Designing a minibinder for a Sporosarcina competence protein

The chemical problem at this site is a mixed surface: beta strands and loops that present hydrophobic side chains, charged groups and bare backbone. Covering nonpolar surface generally pays, but any polar group stripped of water along the way needs a new partner. The target is a competence protein from Sporosarcina, possibly just one domain of it, and the binder is a 63-residue miniprotein.

Target sequence: MKRKSKKGRRVLHTKEEYIITTETSVIFPYFNSCGMLLSMILEGDQIKIVNSTPTEIIDFNLRRGGSSLKGAVDGANEILGSGSLSPVAISKKHGIYMTPTCSSKLPECTWMAIGHVKQYVENEEKQVTVILNNGSRVDLPISFYRFDTRYLRACKLQYGIETNTDQVMKVREKYTQSYVIKKNGKGLNYSEE

Starting binder: MKRRFEALDAALKGNPILSYTAEEVEIDGRRYVRFDVEFIDLEEARRPIRFKIYRRRIYLPIR

In silico complex, binder last:
Amino acid sequence: MKRKSKKGRRVLHTKEEYIITTETSVIFPYFNSCGMLLSMILEGDQIKIVNSTPTEIIDFNLRRGGSSLKGAVDGANEILGSGSLSPVAISKKHGIYMTPTCSSKLPECTWMAIGHVKQYVENEEKQVTVILNNGSRVDLPISFYRFDTRYLRACKLQYGIETNTDQVMKVREKYTQSYVIKKNGKGLNYSEE
Amino acid sequence: MKRRFEALDAALKGNPILSYTAEEVEIDGRRYVRFDVEFIDLEEARRPIRFKIYRRRIYLPIR
Repeated sequence: MKRKSKKGRRVLHTKEEYIITTETSVIFPYFNSCGMLLSMILEGDQIKIVNSTPTEIIDFNLRRGGSSLKGAVDGANEILGSGSLSPVAISKKHGIYMTPTCSSKLPECTWMAIGHVKQYVENEEKQVTVILNNGSRVDLPISFYRFDTRYLRACKLQYGIETNTDQVMKVREKYTQSYVIKKNGKGLNYSEE
Repeated sequence: MKRRFEALDAALKGNPILSYTAEEVEIDGRRYVRFDVEFIDLEEARRPIRFKIYRRRIYLPIR
């Protein structure tokens, strides 16, 4: 832990840059002993403390990819229709999609990567326990039914983005195939199984 | 503020606080801040990781 020192280069108020990877599963809020809001991040089977809020980490990673939190929410709303508490595509290339547990403006907002979700169940507190692909189990401070809605919207976002990508590829293939004429006795232009 | 939060942190044995609310209350003529806290017990967070959210209400006096 860095000390608050006038001389020290390790001042605690300096925000840290964390890069979300395919191993990043959950970004929890974390209030340290001084009441400062940080993040506690699950990365694989490791726990990392980062001196940035969960939403700041999300926004940083989106900006690093040429967008922003605002831009990613706008894009998600275009695909999903209007709605609150939008999921975001952190990296379409790597399949990283994350959903918040509440308003991203609230300090208690947690971000969950849907690619790590194996199963989720209602717990005794009427909240959700998420079972991750690696066997880890994490409670989230959200009701089961609200999480189910958030998770499914994030899956819909992923599907919508990947479908749009496939549609562009099919158009290019269609133009390419339109120049290929095969004589099979019927003159059909088709793909083999 | 800071002192009160340090007392809260000590009461939770330094376990990570995920969220809290604070409300001033009066009980038998004495004033307190009532903290409703969600936290994780790090002694339980092992491999495979198990993050269970615990809830506790803590009263800290206001002079």

The starting binder meets the target in two regions. Its first helix and residues 16 to 20 lie against the target stretch from F28 to G35, while its loop from I49 to I53 runs along the target strand carrying R137 and D139. Each step makes one or more substitutions in the incumbent, meaning the best binder so far. Nothing here is measured experimentally; all structures and binding effects are computational predictions.

1. For L18->E/R47->V/F51->L, the predicted effect on binding is unfavorable. Binder L18, in the first strand, rests on target F28, whereas glutamate meets target P29 and hydrogen-bonds to T110. The valine in the second helix leans more closely on target D45, but leucine at loop position 51 gives up target M40 and I47. Binder R55 also loses its salt bridge to target E125. Reduced hydrophobic coverage is a plausible cause, though no single substitution can be blamed.

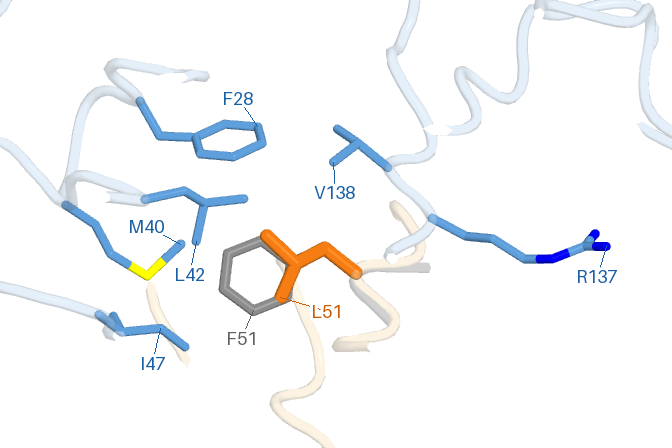
F51->L is shown with the old side chain in gray, the new one in orange, and target F28, M40, L42, I47, R137 and V138 in blue. In every panel, a dashed line is a polar contact in that particular model; the discussion ignores those that don't recur across predictions.

2. Predicted affinity after F51->V stands below that of the incumbent. Valine keeps the backbone hydrogen bonds to target R137 and D139 and still touches F28, L42 and V138, but like leucine it misses M40 and I47. With the backbone pairing intact, the likely explanation is that a small aliphatic group fills this hydrophobic patch less well than a phenyl ring.

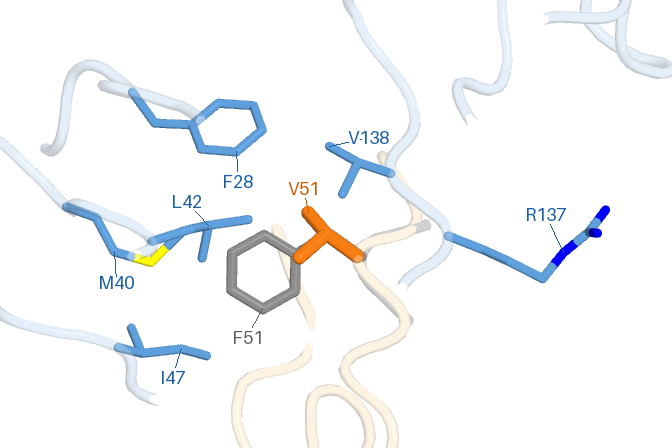
F51->V is shown with target F28, M40, L42, I47, R137 and V138.

3. The computed consequence of E6->D is weakened binding. Both acids only graze target S33 from the binder's first helix, so the contacts do not explain the result. Aspartate's lower helix propensity may contribute. The starting design remains the incumbent.

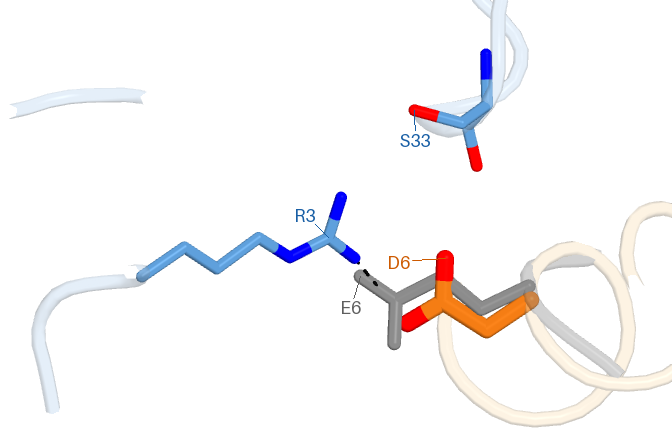
E6->D is shown with target R3 and S33.

4. When D9->T/G14->D/I49->K is evaluated for binding, the predicted call is favorable. Threonine sits against target S33 as aspartate does, and loop position 14 has no lasting target contact either way. At position 49, lysine gives up isoleucine's packing against target L42, keeps the backbone pairing with R137 and adds a salt bridge to D45. Elsewhere, binder I40 picks up target F28 and binder F51 loses target M40. The new charge pair is an appealing explanation, but the three substitutions are not separated here. All three carry forward.

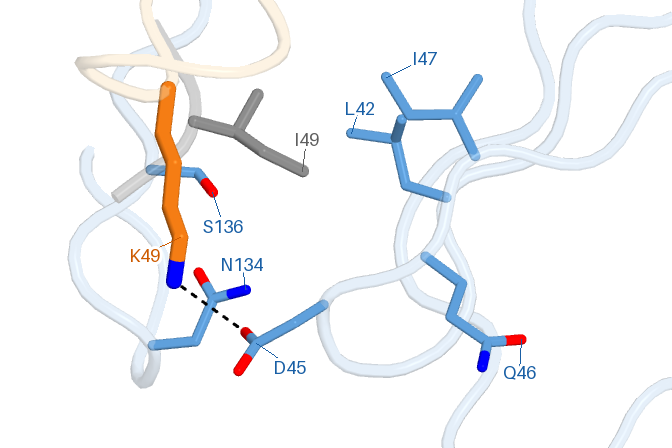
I49->K is shown with target L42, D45, Q46, I47, N134 and S136.

5. Modelled affinity after L18->Q falls far below that of the new incumbent. Leucine lies against target F28 and P29, while glutamine only brushes Y30 and S33, and the binder adopts a different pose. This suggests that a nonpolar side chain here helps position the first strand, a job for which an amide is poorly suited.

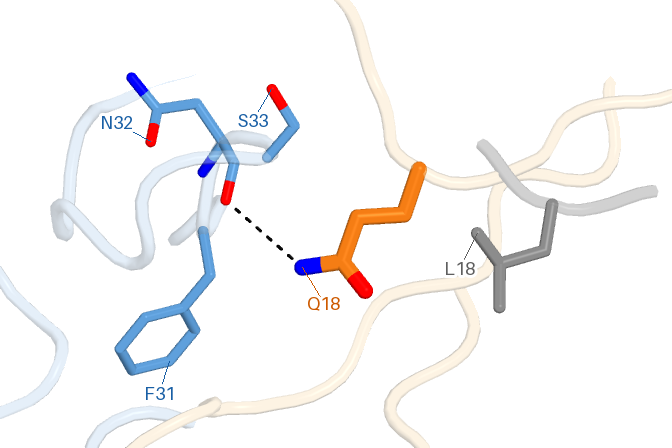
L18->Q is shown with target F31, N32 and S33, with the old binder laid onto the new pose.

6. The expected consequence of A45->I is weaker binding. This position in the binder's second helix makes only glancing contact with target I47 before and after, so the added bulk buys no real packing. Meanwhile binder K49 loses its salt bridge to target D45 and its contact with S136. The branched side chain may disturb the helix and the loop that follows it.

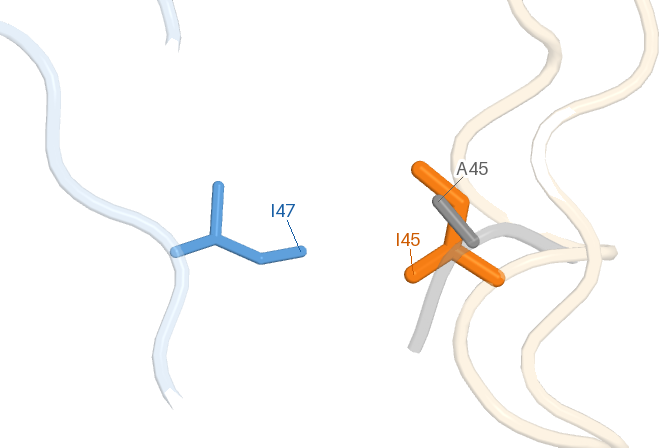
A45->I is shown with target I47.

7. For T9->E, the predicted call is strongly unfavorable. Glutamate retains threonine's contact with target S33 and even adds a hydrogen bond to that residue's backbone. However, the incumbent's backbone-to-backbone hydrogen bond between binder E6 and target S33 disappears. The longer side chain seems to make its own bond at the expense of the helix's close fit against the target loop.

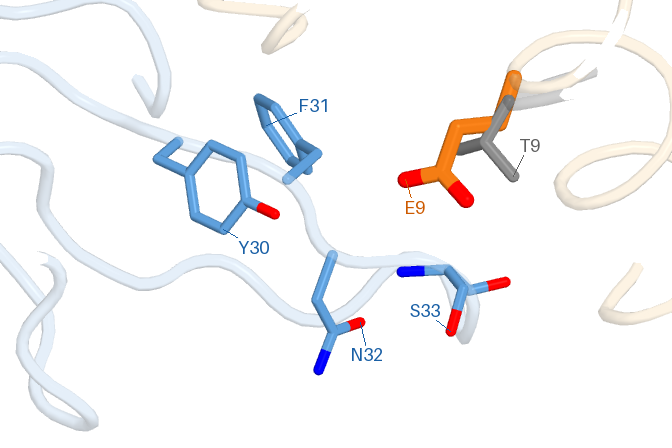
T9->E is shown with target Y30, F31, N32 and S33.

8. Computed affinity after F5->V stands far below the incumbent's. From the first helix, phenylalanine spans target F31, S33 and G35. Valine still touches S33 and G35 but no longer reaches F31. Losing the contact between the two aromatic rings probably accounts for much of the drop, and valine is also a poorer helix former.

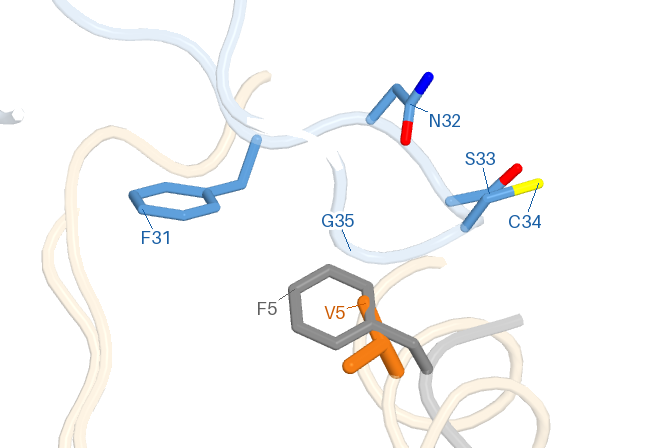
F5->V is shown with target F31, N32, S33, C34 and G35.

9. The predicted consequence of I17->W is greatly weakened binding. In the loop before the binder's first strand, isoleucine both nestles against target F31 and forms a backbone hydrogen bond with it. Tryptophan does neither and ends up against target S33 in a different pose. The indole is probably too large to let the two backbones meet.

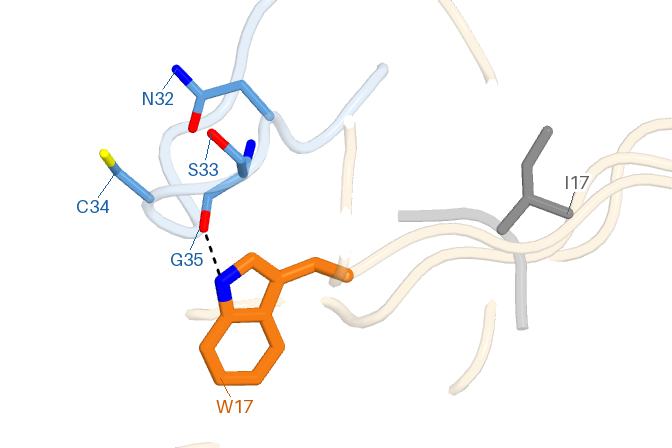
I17->W is shown with target N32, S33, C34 and G35, with the old binder laid onto the new pose.

10. K49->L is predicted to be unfavorable for binding. Leucine keeps the backbone pairing with target R137 and still touches D45, but it cannot form the salt bridge and loses the contact with S136. Because only one residue changes, this supports a contribution from the lysine itself, most likely through its positive charge beside the target's carboxylate.

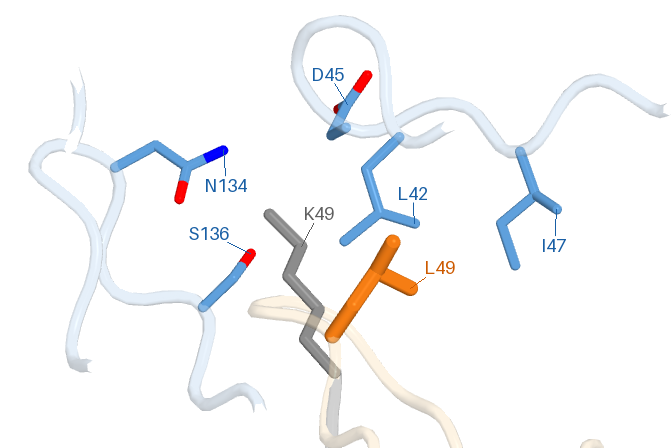
K49->L is shown with target L42, D45, I47, N134 and S136.

11. Predicted affinity after L18->I/Y20->L/K49->V lies far below that of the incumbent. Isoleucine at 18 preserves the contacts with target F28 and P29. Further along the strand, binder Y20 rests on target F31, whereas leucine finds no stable partner. Valine at 49 reaches target L42 but forfeits the salt bridge to D45. The lost aromatic contact and lost charge pair could both matter, and their shares cannot be separated.

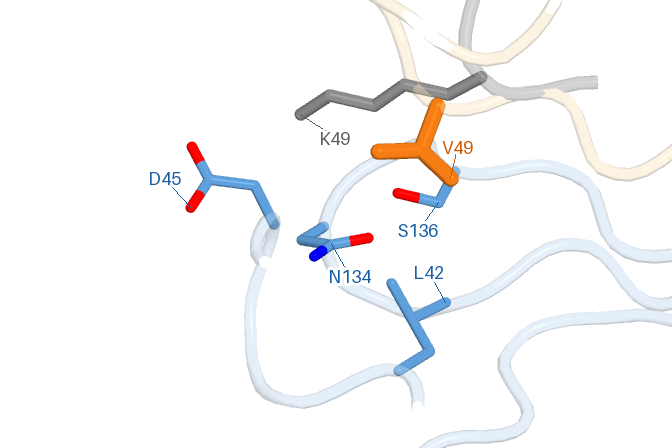
K49->V is shown with target L42, D45, N134 and S136.

12. The modelled consequence of T9->I/L18->Y/I53->V is much weaker binding. In the incumbent, these positions touch target S33, the F28 and P29 pair, and P141, respectively. The variant cannot be placed on the target with confidence, so there are no new contacts to interpret. Crowding by the tyrosine is conceivable, but any of the three could be responsible.

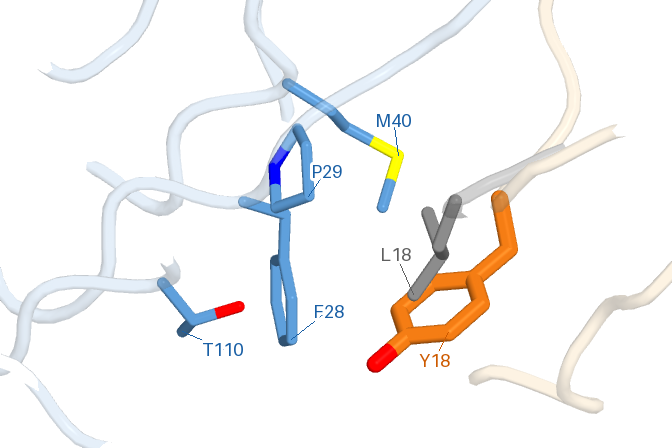
L18->Y is shown with target F28, P29, M40 and T110, with the variant laid onto the earlier design's pose.

13. For F5->Q, the computed call on binding is strongly unfavorable. Of phenylalanine's target partners F31, S33 and G35, glutamine retains only G35. The backbone bond from binder E6 to target S33 also goes, as does the salt bridge from binder K49 to target D45. Taken with valine, this suggests that neither a small hydrophobe nor a flexible polar chain can replace the ring.

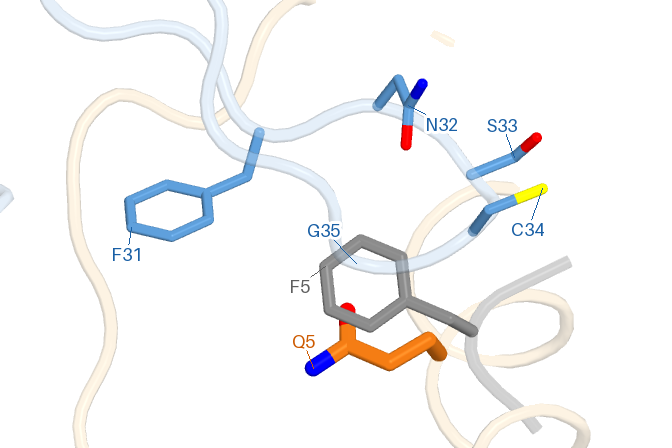
F5->Q is shown with target F31, N32, S33, C34 and G35.

14. Expected affinity after Y20->W/K52->R/R55->I stands far below the incumbent's. Tryptophan keeps tyrosine's contact with target F31, and arginine at loop position 52 engages target D139 more closely than lysine. In the third strand, isoleucine loses binder R55's faint contact with target Q127. The pose shifts, and binder E6 loses its backbone bond to target S33. The larger ring might be displacing the binder, but this step does not isolate it.

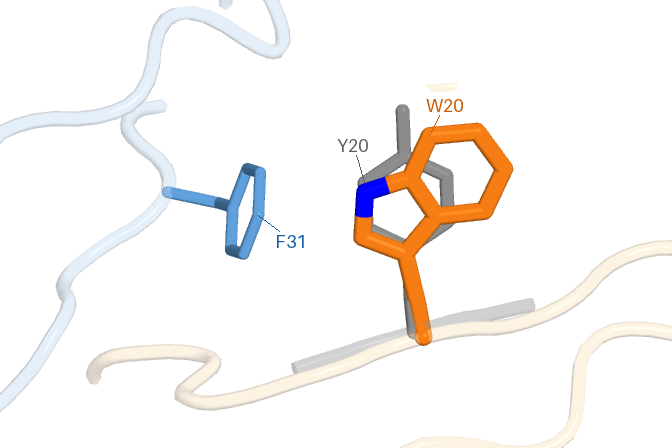
Y20->W is shown with target F31.

15. The predicted consequence of F5->Y is weakened binding, though less severely than with valine or glutamine. Tyrosine hydrogen-bonds to the backbone of target N32 and touches S33, C34 and G35, but leaves F31. Binder E6 loses its backbone bond to target S33, binder T9 loses its contact there, and binder K49 loses its salt bridge. Satisfying the added hydroxyl apparently draws the ring away from its aromatic partner.

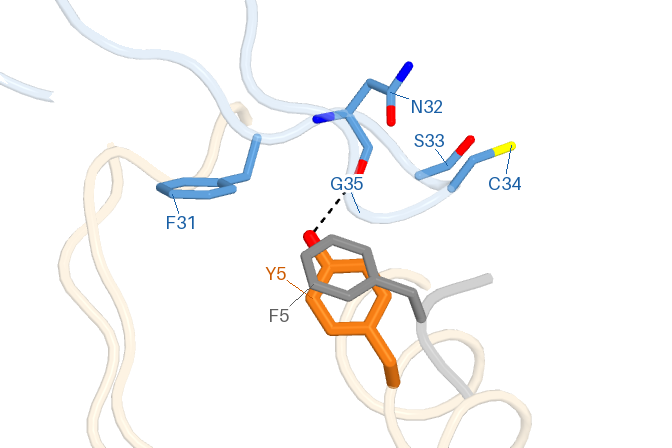
F5->Y is shown with target F31, N32, S33, C34 and G35.

16. When P48->E is evaluated for binding, the predicted call is favorable. Neither residue makes steady contact with the target from this spot at the end of the second helix, but neighboring binder K49 gains a hydrogen bond to the backbone of target N134. The benefit is probably indirect: removing proline's backbone constraint may let the lysine settle more comfortably. This variant becomes the incumbent.

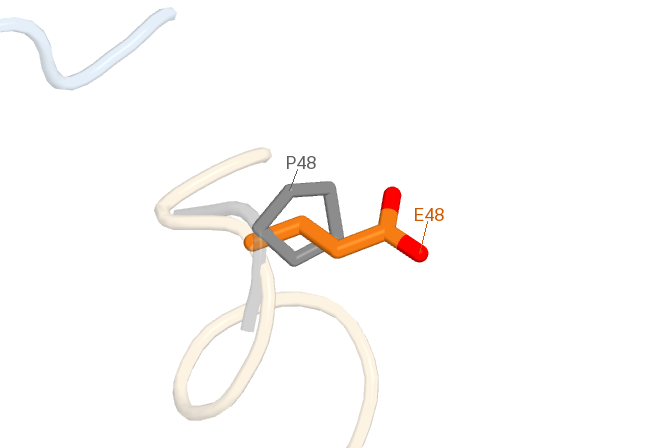
P48->E is shown with no target residue near enough to be drawn.

17. Predicted affinity after T9->S stands about level with that of the incumbent. Serine lies against target S33 just as threonine does, which suggests that a small hydroxyl side chain is sufficient and the extra methyl adds little. The incumbent keeps its threonine.

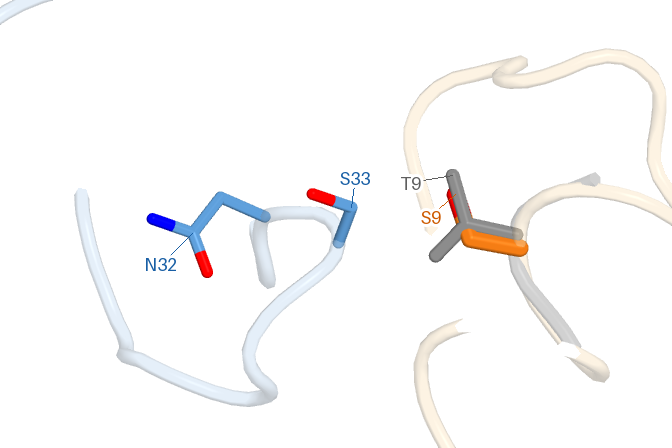
T9->S is shown with target N32 and S33.

The best design overall comes from step 16 and carries D9->T/G14->D/P48->E/I49->K. It is predicted to bind far better than the starting design, and its interface is modelled with confidence.

Final binder: MKRRFEALTAALKDNPILSYTAEEVEIDGRRYVRFDVEFIDLEEARREKRFKIYRRRIYLPIR

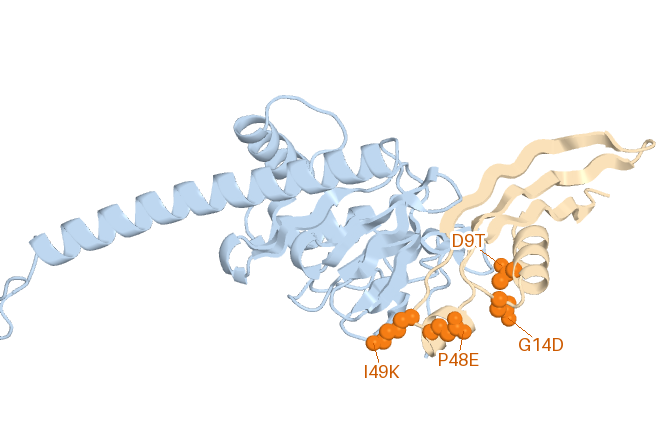
The whole final complex is shown with the target in pale blue, the binder in pale orange, and the side chains that differ from the start as orange spheres.

So what does this target want? Around target F28 to G35, the predictions favor closely fitted, largely nonpolar side chains. On the binder, that means phenylalanine at 5 reaching target F31, isoleucine at 17 with its backbone paired to that same residue, and leucine at 18 against target F28 and P29. Tyrosine at 20 also looks worth keeping, although it is only changed in combination. Facing target S33, they favor threonine or serine at binder position 9, and glutamate over aspartate at 6.

Along the target strand carrying R137 and D139, the predictions favor backbone pairing through binder positions 49 and 51, with lysine at 49 to meet target D45 and phenylalanine at 51 to cover target F28, L42, I47 and V138. Glutamate is preferred to proline at binder position 48. Binder R50 forms a salt bridge with target D139 and binder I53 lies against target D139 to P141, but neither is tested alone.

The changes to avoid, on these predictions, are shrinking or adding polarity to binder F5, shrinking F51, making L18 polar, replacing K49 with a hydrophobe, and adding bulk at 17 or 45 or a long acid at 9. A new side-chain hydrogen bond appears to be a poor trade here when it costs aromatic packing or an existing bond between the two backbones.